Client: The target is a helix-turn-helix domain from Eubacteriales.

Target sequence: MKTEKKEINIQIGKRLQTARENSGYTQEVFAETLDVGVEHYRKIESGVYGLQPEKMLILYEKYRIEPTYLVTGDTNHKVDIELFLANCSREERDAFIDRMLAYMRKLMTGR

Starting minibinder: SEKEREIRRLERILDGLKSDLKSVVDEYYRRKAKGELSDKDEIRYVATGYNISLKMLDIMFKLKEAEAQ

This is the structural model for those sequences.
């Protein structure tokens, strides 16, 4: 399970790196967009850290990078949030819920 | 014109999605305040909101494209 989870993060990170390079932006710009430090962002691209689903929405909004591409490598599958949250610790789930609710409130105002 | 009709159509869809998202968020907070939400309930509300958010972003992209033409 840990090995498969790490492999998924590595795959997501590689796809994120490809999408960023194709967009012509630096790691510093993407780190700023996601409101993380650049060293933290580099760990996301390398797969040391996972990319949280709410950050995928930010990337979709700003750069049109599809969450389904990042997660699966194609656009035919949906991001399964229920499965994602089922594999989170309680602390990770609570943090995601808080960030997602904040994002949704922002989105409702047409931002 | 066809462009103007497309923009109005997309705006109507987006307004509906904003209303749907507001309903999900409002109901979530209402039930949470009353202590009515299990962990499973919270997950389902947030998952629903996530999917609505994706649809809204799709419509917003189409609007930007239509307005740019």
């Amino acid at each position: 399970m840990k090995t498969e989870k790490k492999e998924i993060n590595i795959q997501i990170g590689k796809r994120l790196q490809t999408a960023r390079e194709n967009s012509g932006y630096t790691q510093e710009v993407f780190a700023e967009t996601l409101d993380v430090g650049v060293e933290h962002y580099r760990k996301i691209e390398s797969g040391v850290y996972g990319l949280q689903p709410e950050k995928m929405l930010i990337l979709y909004e700003k750069y049109r990078i599809e969450p389904t591409y990042l997660v699966t490598g194609d656009t035919n599958h949906k991001v399964d949030i229920e499965l994602f949250l089922a594999n989170c610790s309680r602390e990770e789930r609570d943090a995601f819920i808080d960030r997602m609710l904040a994002y949704m409130r922002k989105l409702m105002t047409g931002r | 014109s066809e462009k103007e009709r497309e923009i109005r159509r997309l705006e109507r869809i987006l307004d509906g999605l904003k209303s749907d998202l507001k309903s999900v968020v409002d109901e979530y907070y209402r039930r949470k305040a009353k202590g009515e939400l299990s962990d499973k309930d919270e997950i389902r509300y947030v998952a629903t909101g996530y999917n609505i958010s994706l649809k809204m972003l799709d419509i917003m992209f189409k609007l930007k494209e239509a307005e740019a033409q």

Consultant: However plausible they seem, the structures and binding effects here are all computed, not measured.

Client: What do the binder swaps G49Q/M60E/F61Y do in the first round?

Consultant: Predicted affinity falls sharply, so the starting design stays. Originally, binder F61 rests against target Y60, E61 and R64, while G49 grazes target M100 and M104, and M60 grazes target L107. The variant has no reliable modelled placement. Glutamine may crowd the space glycine leaves, but no swap can be blamed individually.

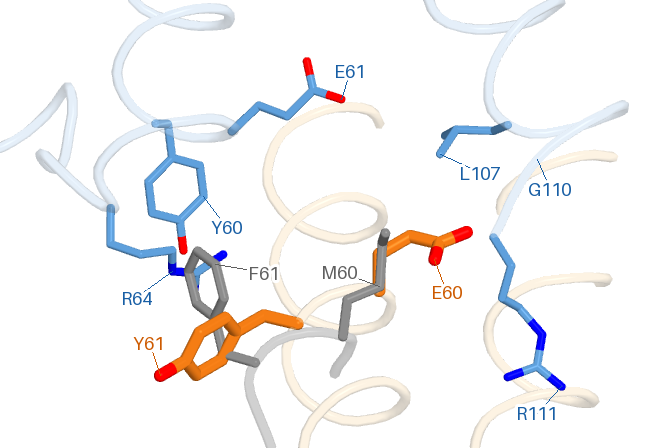
Binder swaps F61Y/M60E near target Y60, E61, R64 and L107, with old side chains gray, new ones orange and target residues blue. Here and below, any dashes link polar atoms that lie close in one sampled model; a bond that most other predictions lack is treated as absent in the text.

Client: What about M60H alone?

Consultant: Predicted affinity is essentially unchanged, and the swap is dropped. Methionine only brushes target L107 and histidine finds no lasting partner, so there seems little to lose.

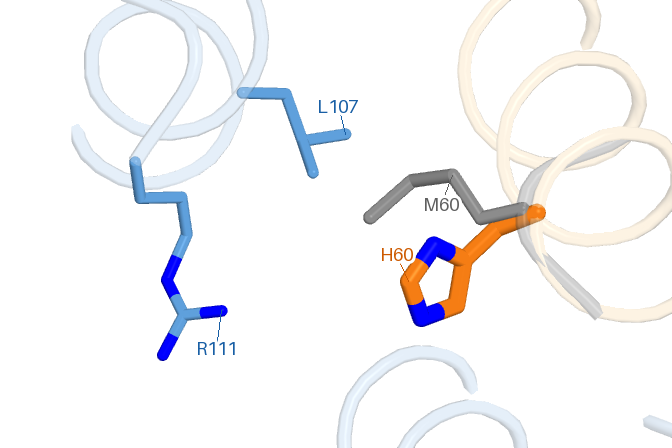
Binder swap M60H beside target L107 and R111.

Client: And Y29E/V46I/L57P?

Consultant: This is a better predicted binder and becomes the best design so far. Binder E29 forms a salt bridge with target R105, replacing tyrosine's hydrogen bond there and its contact with target L101. The larger I46 keeps target I97 and M100 and trades F96 for L85 and L101. Binder position 57, now proline, leaves target Y60 and E61 for T18, and the whole binder shifts. Charge pairing and fuller hydrophobic packing could both help, but their effects cannot be separated from the proline's.

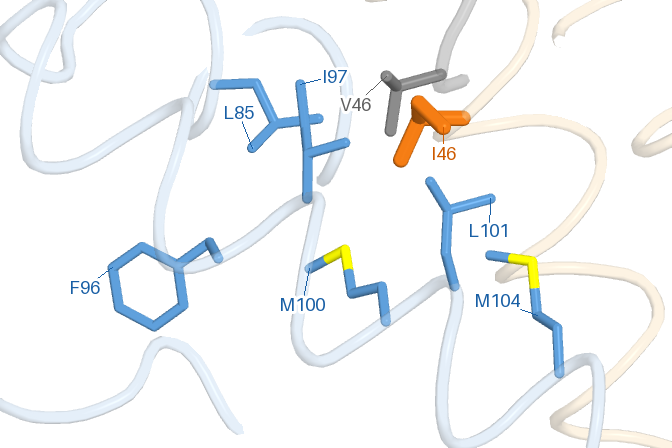
Binder swap V46I among target L85, F96, I97, M100 and L101.

Client: How does M60H fare on this new background?

Consultant: The calculation is again indifferent, so methionine stays. Histidine exchanges contact with target G110 for contact with R111, including a hydrogen bond to its backbone. These residues end the target chain, where flexibility may make such bonds worth little.

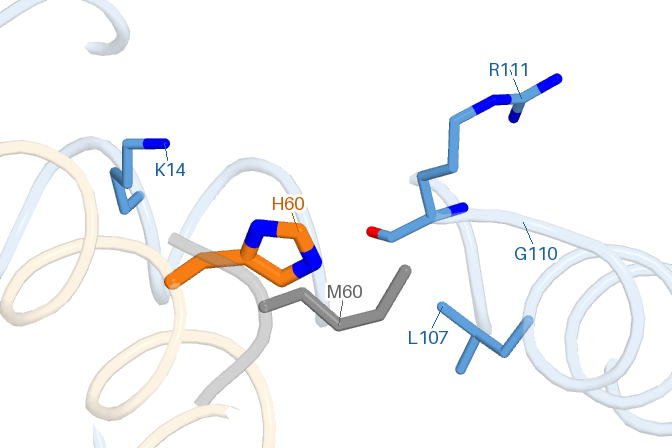
Binder swap M60H near target L107, G110 and R111.

Client: What does K22R do?

Consultant: It leaves predicted affinity about level and is not kept. Both lysine and arginine lie against target M108, and either long side chain presumably supplies similar packing.

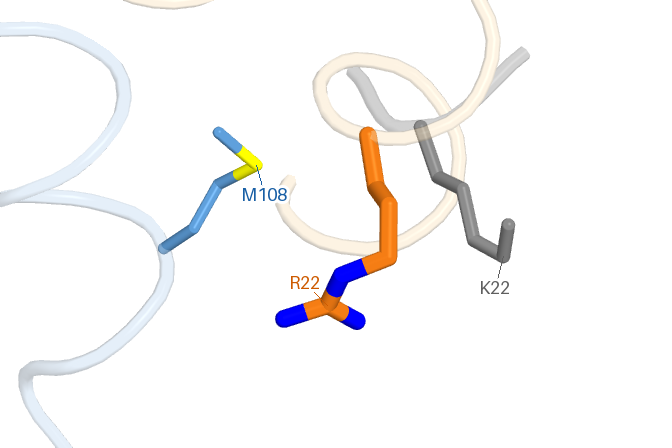
Binder swap K22R beside target M108.

Client: How about N51H/P57R/D58E?

Consultant: The combination is predicted to destabilize the complex and is set aside. Binder N51 hydrogen-bonds to the backbone of target T75, H77 and K78, whereas histidine merely leans on K78. Binder E58 loses aspartate's salt bridge to target R15, and position 57 trades target T18 for a hydrogen bond to Y103. The lost polar links may outweigh the gains.

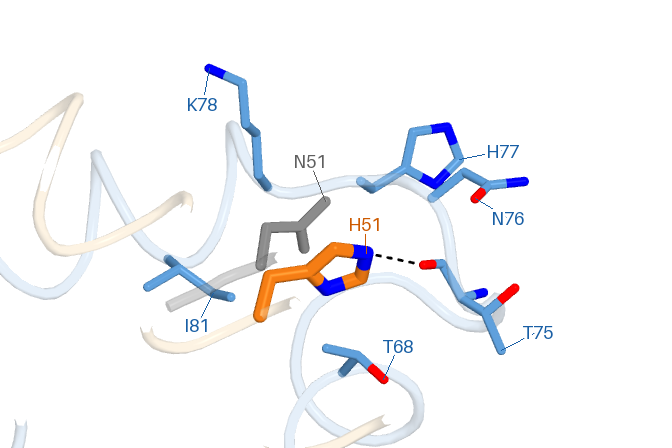
Binder swap N51H near target T75, H77 and K78.

Client: What happens with T48D?

Consultant: Predicted affinity hardly moves, and threonine remains. Aspartate turns a glancing contact with target K78 into a salt bridge, but binder N51 loses its hydrogen bonds to the backbone of target T75 and H77. The changes may cancel.

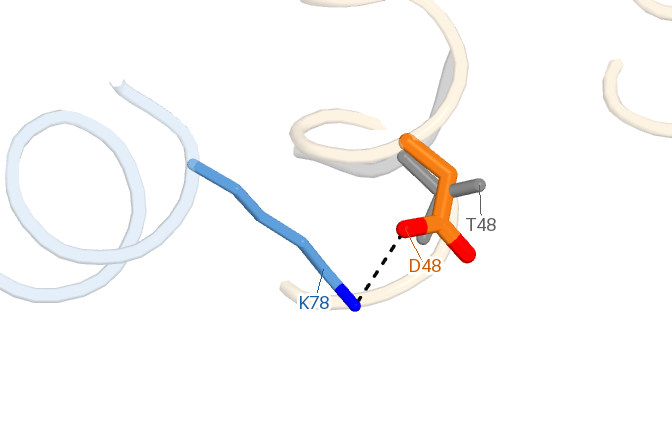
Binder swap T48D beside target K78.

Client: And F61L?

Consultant: It is neither favored nor disfavored by the calculation, so it is left out. Binder F61 now lies against target K14, while leucine only skims target N22. The aromatic ring appears dispensable in this arrangement.

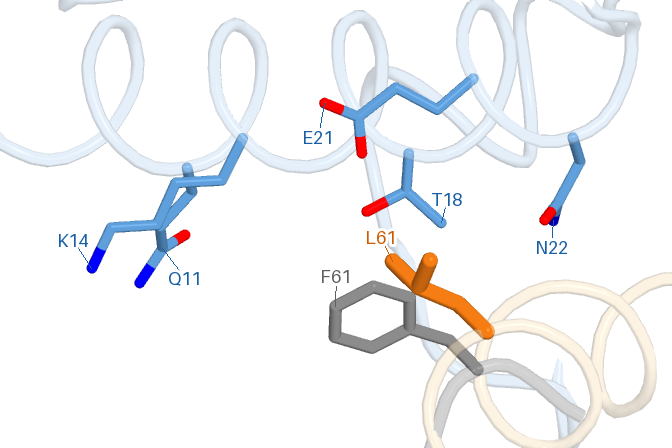
Binder swap F61L near target K14, T18 and N22.

Client: How does the round with K18R/L21E/M56F go?

Consultant: It yields a poorer predicted binder, and none of the swaps is kept. The binder shifts, with R18 adding target G110 to the existing M108 contact, and F56 meeting target L107 as methionine does. Binder E21 keeps leucine's neighbours, target M104 and M108. Placing a charge against those methionines is a likely cost, though it is not tested alone.

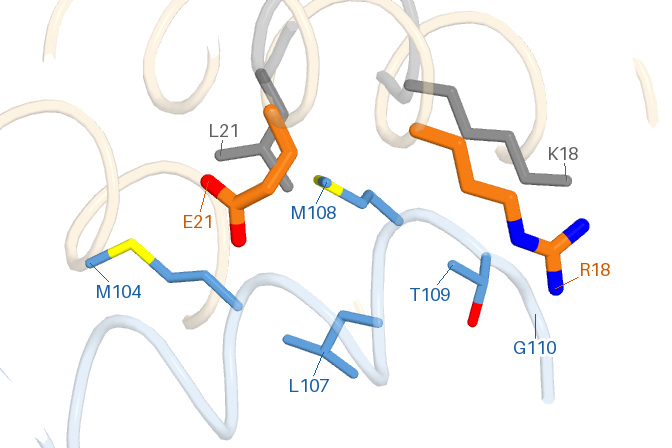
Binder swaps K18R/L21E near target M104, M108 and G110.

Client: What about I43V?

Consultant: Predicted affinity falls, so isoleucine stays. Binder I43 spans target E82, L85, A86 and R93, but valine reaches only E82 and L85. Binder I46 also loses target L85. Removing a single carbon seems to leave this patch underfilled.

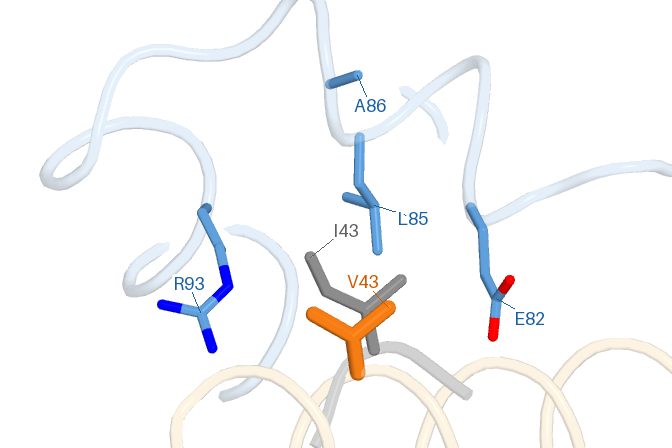
Binder swap I43V among target E82, L85, A86 and R93.

Client: And D39I/E42D/G49T?

Consultant: These are strongly disfavored by the calculation and discarded. Beforehand, binder D39 pairs with target R93, E42 touches target I97 near the like-charged D94, and G49 just reaches target M104. Afterwards, the binder cannot be placed with confidence. Losing the salt bridge may matter. Both combinations replacing G49 fare badly, hinting at limited room, but neither isolates it.

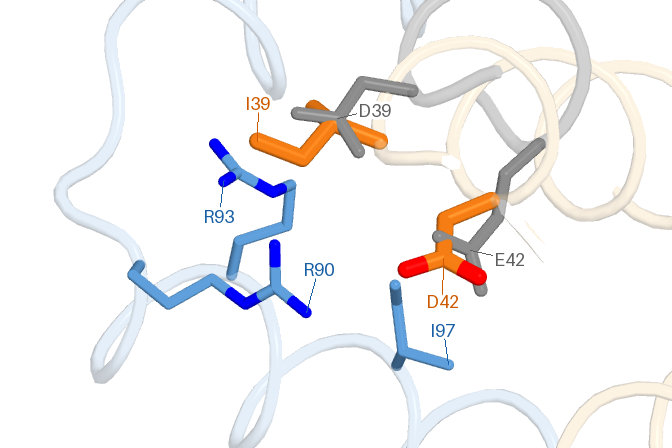
Binder swaps E42D/D39I near target R90, R93 and I97.

Client: What does I43Y do?

Consultant: It makes a poorer predicted binder and is not adopted. Tyrosine keeps isoleucine's neighbours and hydrogen-bonds to target R93, but binder D39 loses its salt bridge to that arginine. Taken with valine, this suggests a site suited to isoleucine's size and shape.

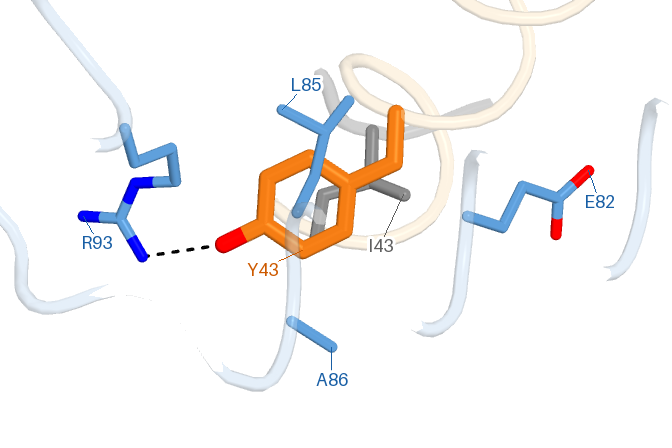
Binder swap I43Y among target E82, L85, A86 and R93.

Client: How does L54K fare?

Consultant: Predicted affinity rises, and K54 joins the best design so far. Leucine sits against target Y69 and T75, while lysine forms a salt bridge with target E66. Binder D39 and R44 also gain bridges to target R90 and E82, respectively, although binder N51 loses hydrogen bonds. Better charge matching plausibly explains the gain.

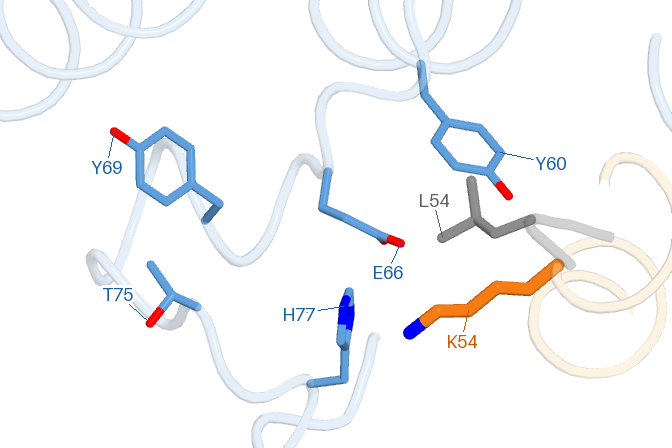
Binder swap L54K near target E66, Y69 and T75.

Client: And M56W?

Consultant: It is predicted to stabilize the complex greatly and is carried forward. Like methionine, tryptophan lies against target L107, but its broad ring may cover that leucine more fully. Elsewhere, binder I46 gains target F96, binder Y50 gains target P67, and binder S53 hydrogen-bonds to target Y60, so some benefit may come from the helix settling differently.

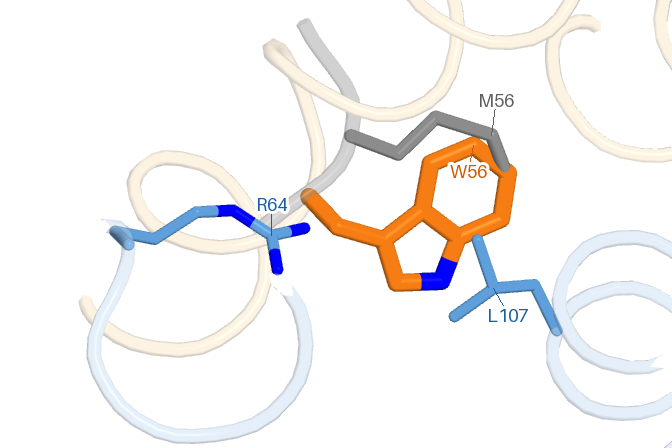
Binder swap M56W beside target R64 and L107.

Client: What happens with L21Y?

Consultant: Predicted affinity falls steeply against the best design so far, which keeps leucine. Both side chains touch target M104, L107 and M108, so the contacts do not explain the drop. A bulky ring with a polar tip may fit this nonpolar patch poorly.

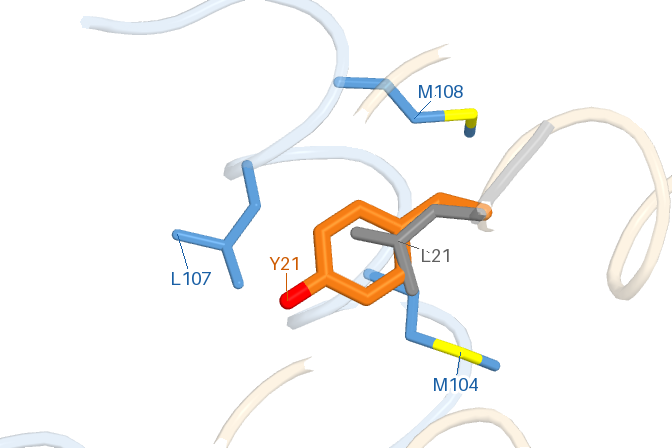
Binder swap L21Y among target M104, L107 and M108.

Client: What about A47L?

Consultant: That is a far poorer predicted binder, so alanine stays. Leucine adds target I81 to alanine's contact with E82, but binder I43 loses target E82 and A86. The extra bulk probably props the helix away from the surface.

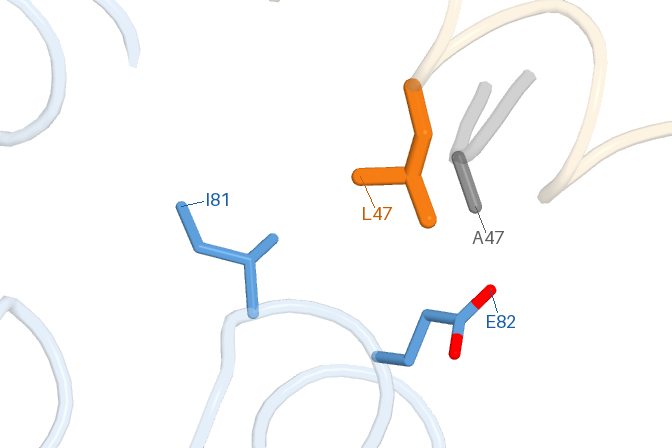
Binder swap A47L beside target I81 and E82.

Client: And K18S/K22Y/Y50I?

Consultant: The calculation heavily disfavors the set, and it is dropped. Binder K18 and K22 both flank target M108, with K18 also bonding to the backbone of target G110. Binder Y50 nestles among target Y60, P67, I81 and M100. No dependable structure emerges for the variant. Losing that ring could be costly, but the lysine swaps may contribute too.

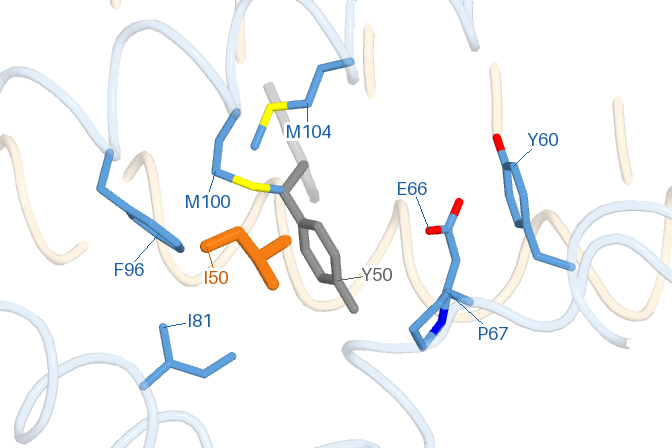
Binder swap Y50I among target Y60, P67, I81 and M100.

Client: Which design comes out best overall?

Consultant: The one carrying Y29E/V46I/L54K/M56W/L57P, a far better predicted binder than the start, with a confidently modelled interface.

Final sequence: SEKEREIRRLERILDGLKSDLKSVVDEYERRKAKGELSDKDEIRYIATGYNISKKWPDIMFKLKEAEAQ

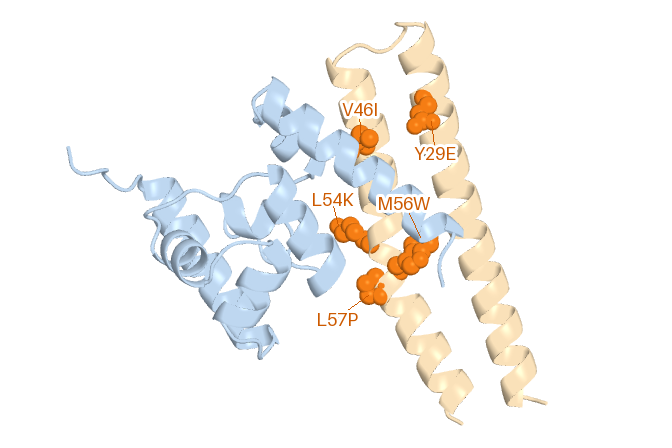
The whole final complex, with the target pale blue, the binder pale orange and side chains that differ from the start as orange spheres.

Client: So what does this target want from a binder?

Consultant: The predictions favor closely fitted nonpolar side chains along the target's helical surface. On the binder's first helix, L21, V25 and Y28 together cover target L101, M104, L107 and M108. On the second, they favor isoleucine at 43 against target L85 and A86, and tryptophan at 56 against target L107. Between these, aliphatic I46 and aromatic Y50 fill the area around target M100, though neither is tested alone.

Around that core, the favored design pairs opposite charges: binder E29 with target R105, binder D39 with target R93, and binder E11 and E67 with target R111. Lysine is favored over leucine at binder 54, although in the final model it meets target Y60 rather than E66, so that bridge may not be essential.

The predictions argue against tyrosine at binder 21, valine or tyrosine at 43, and bulk at 47. Less certainly, they discourage a charge at 21 or replacing G49 or Y50. The single swaps at binder 22, 48, 60 and 61 make little computed difference, even when they add a hydrogen bond or salt bridge.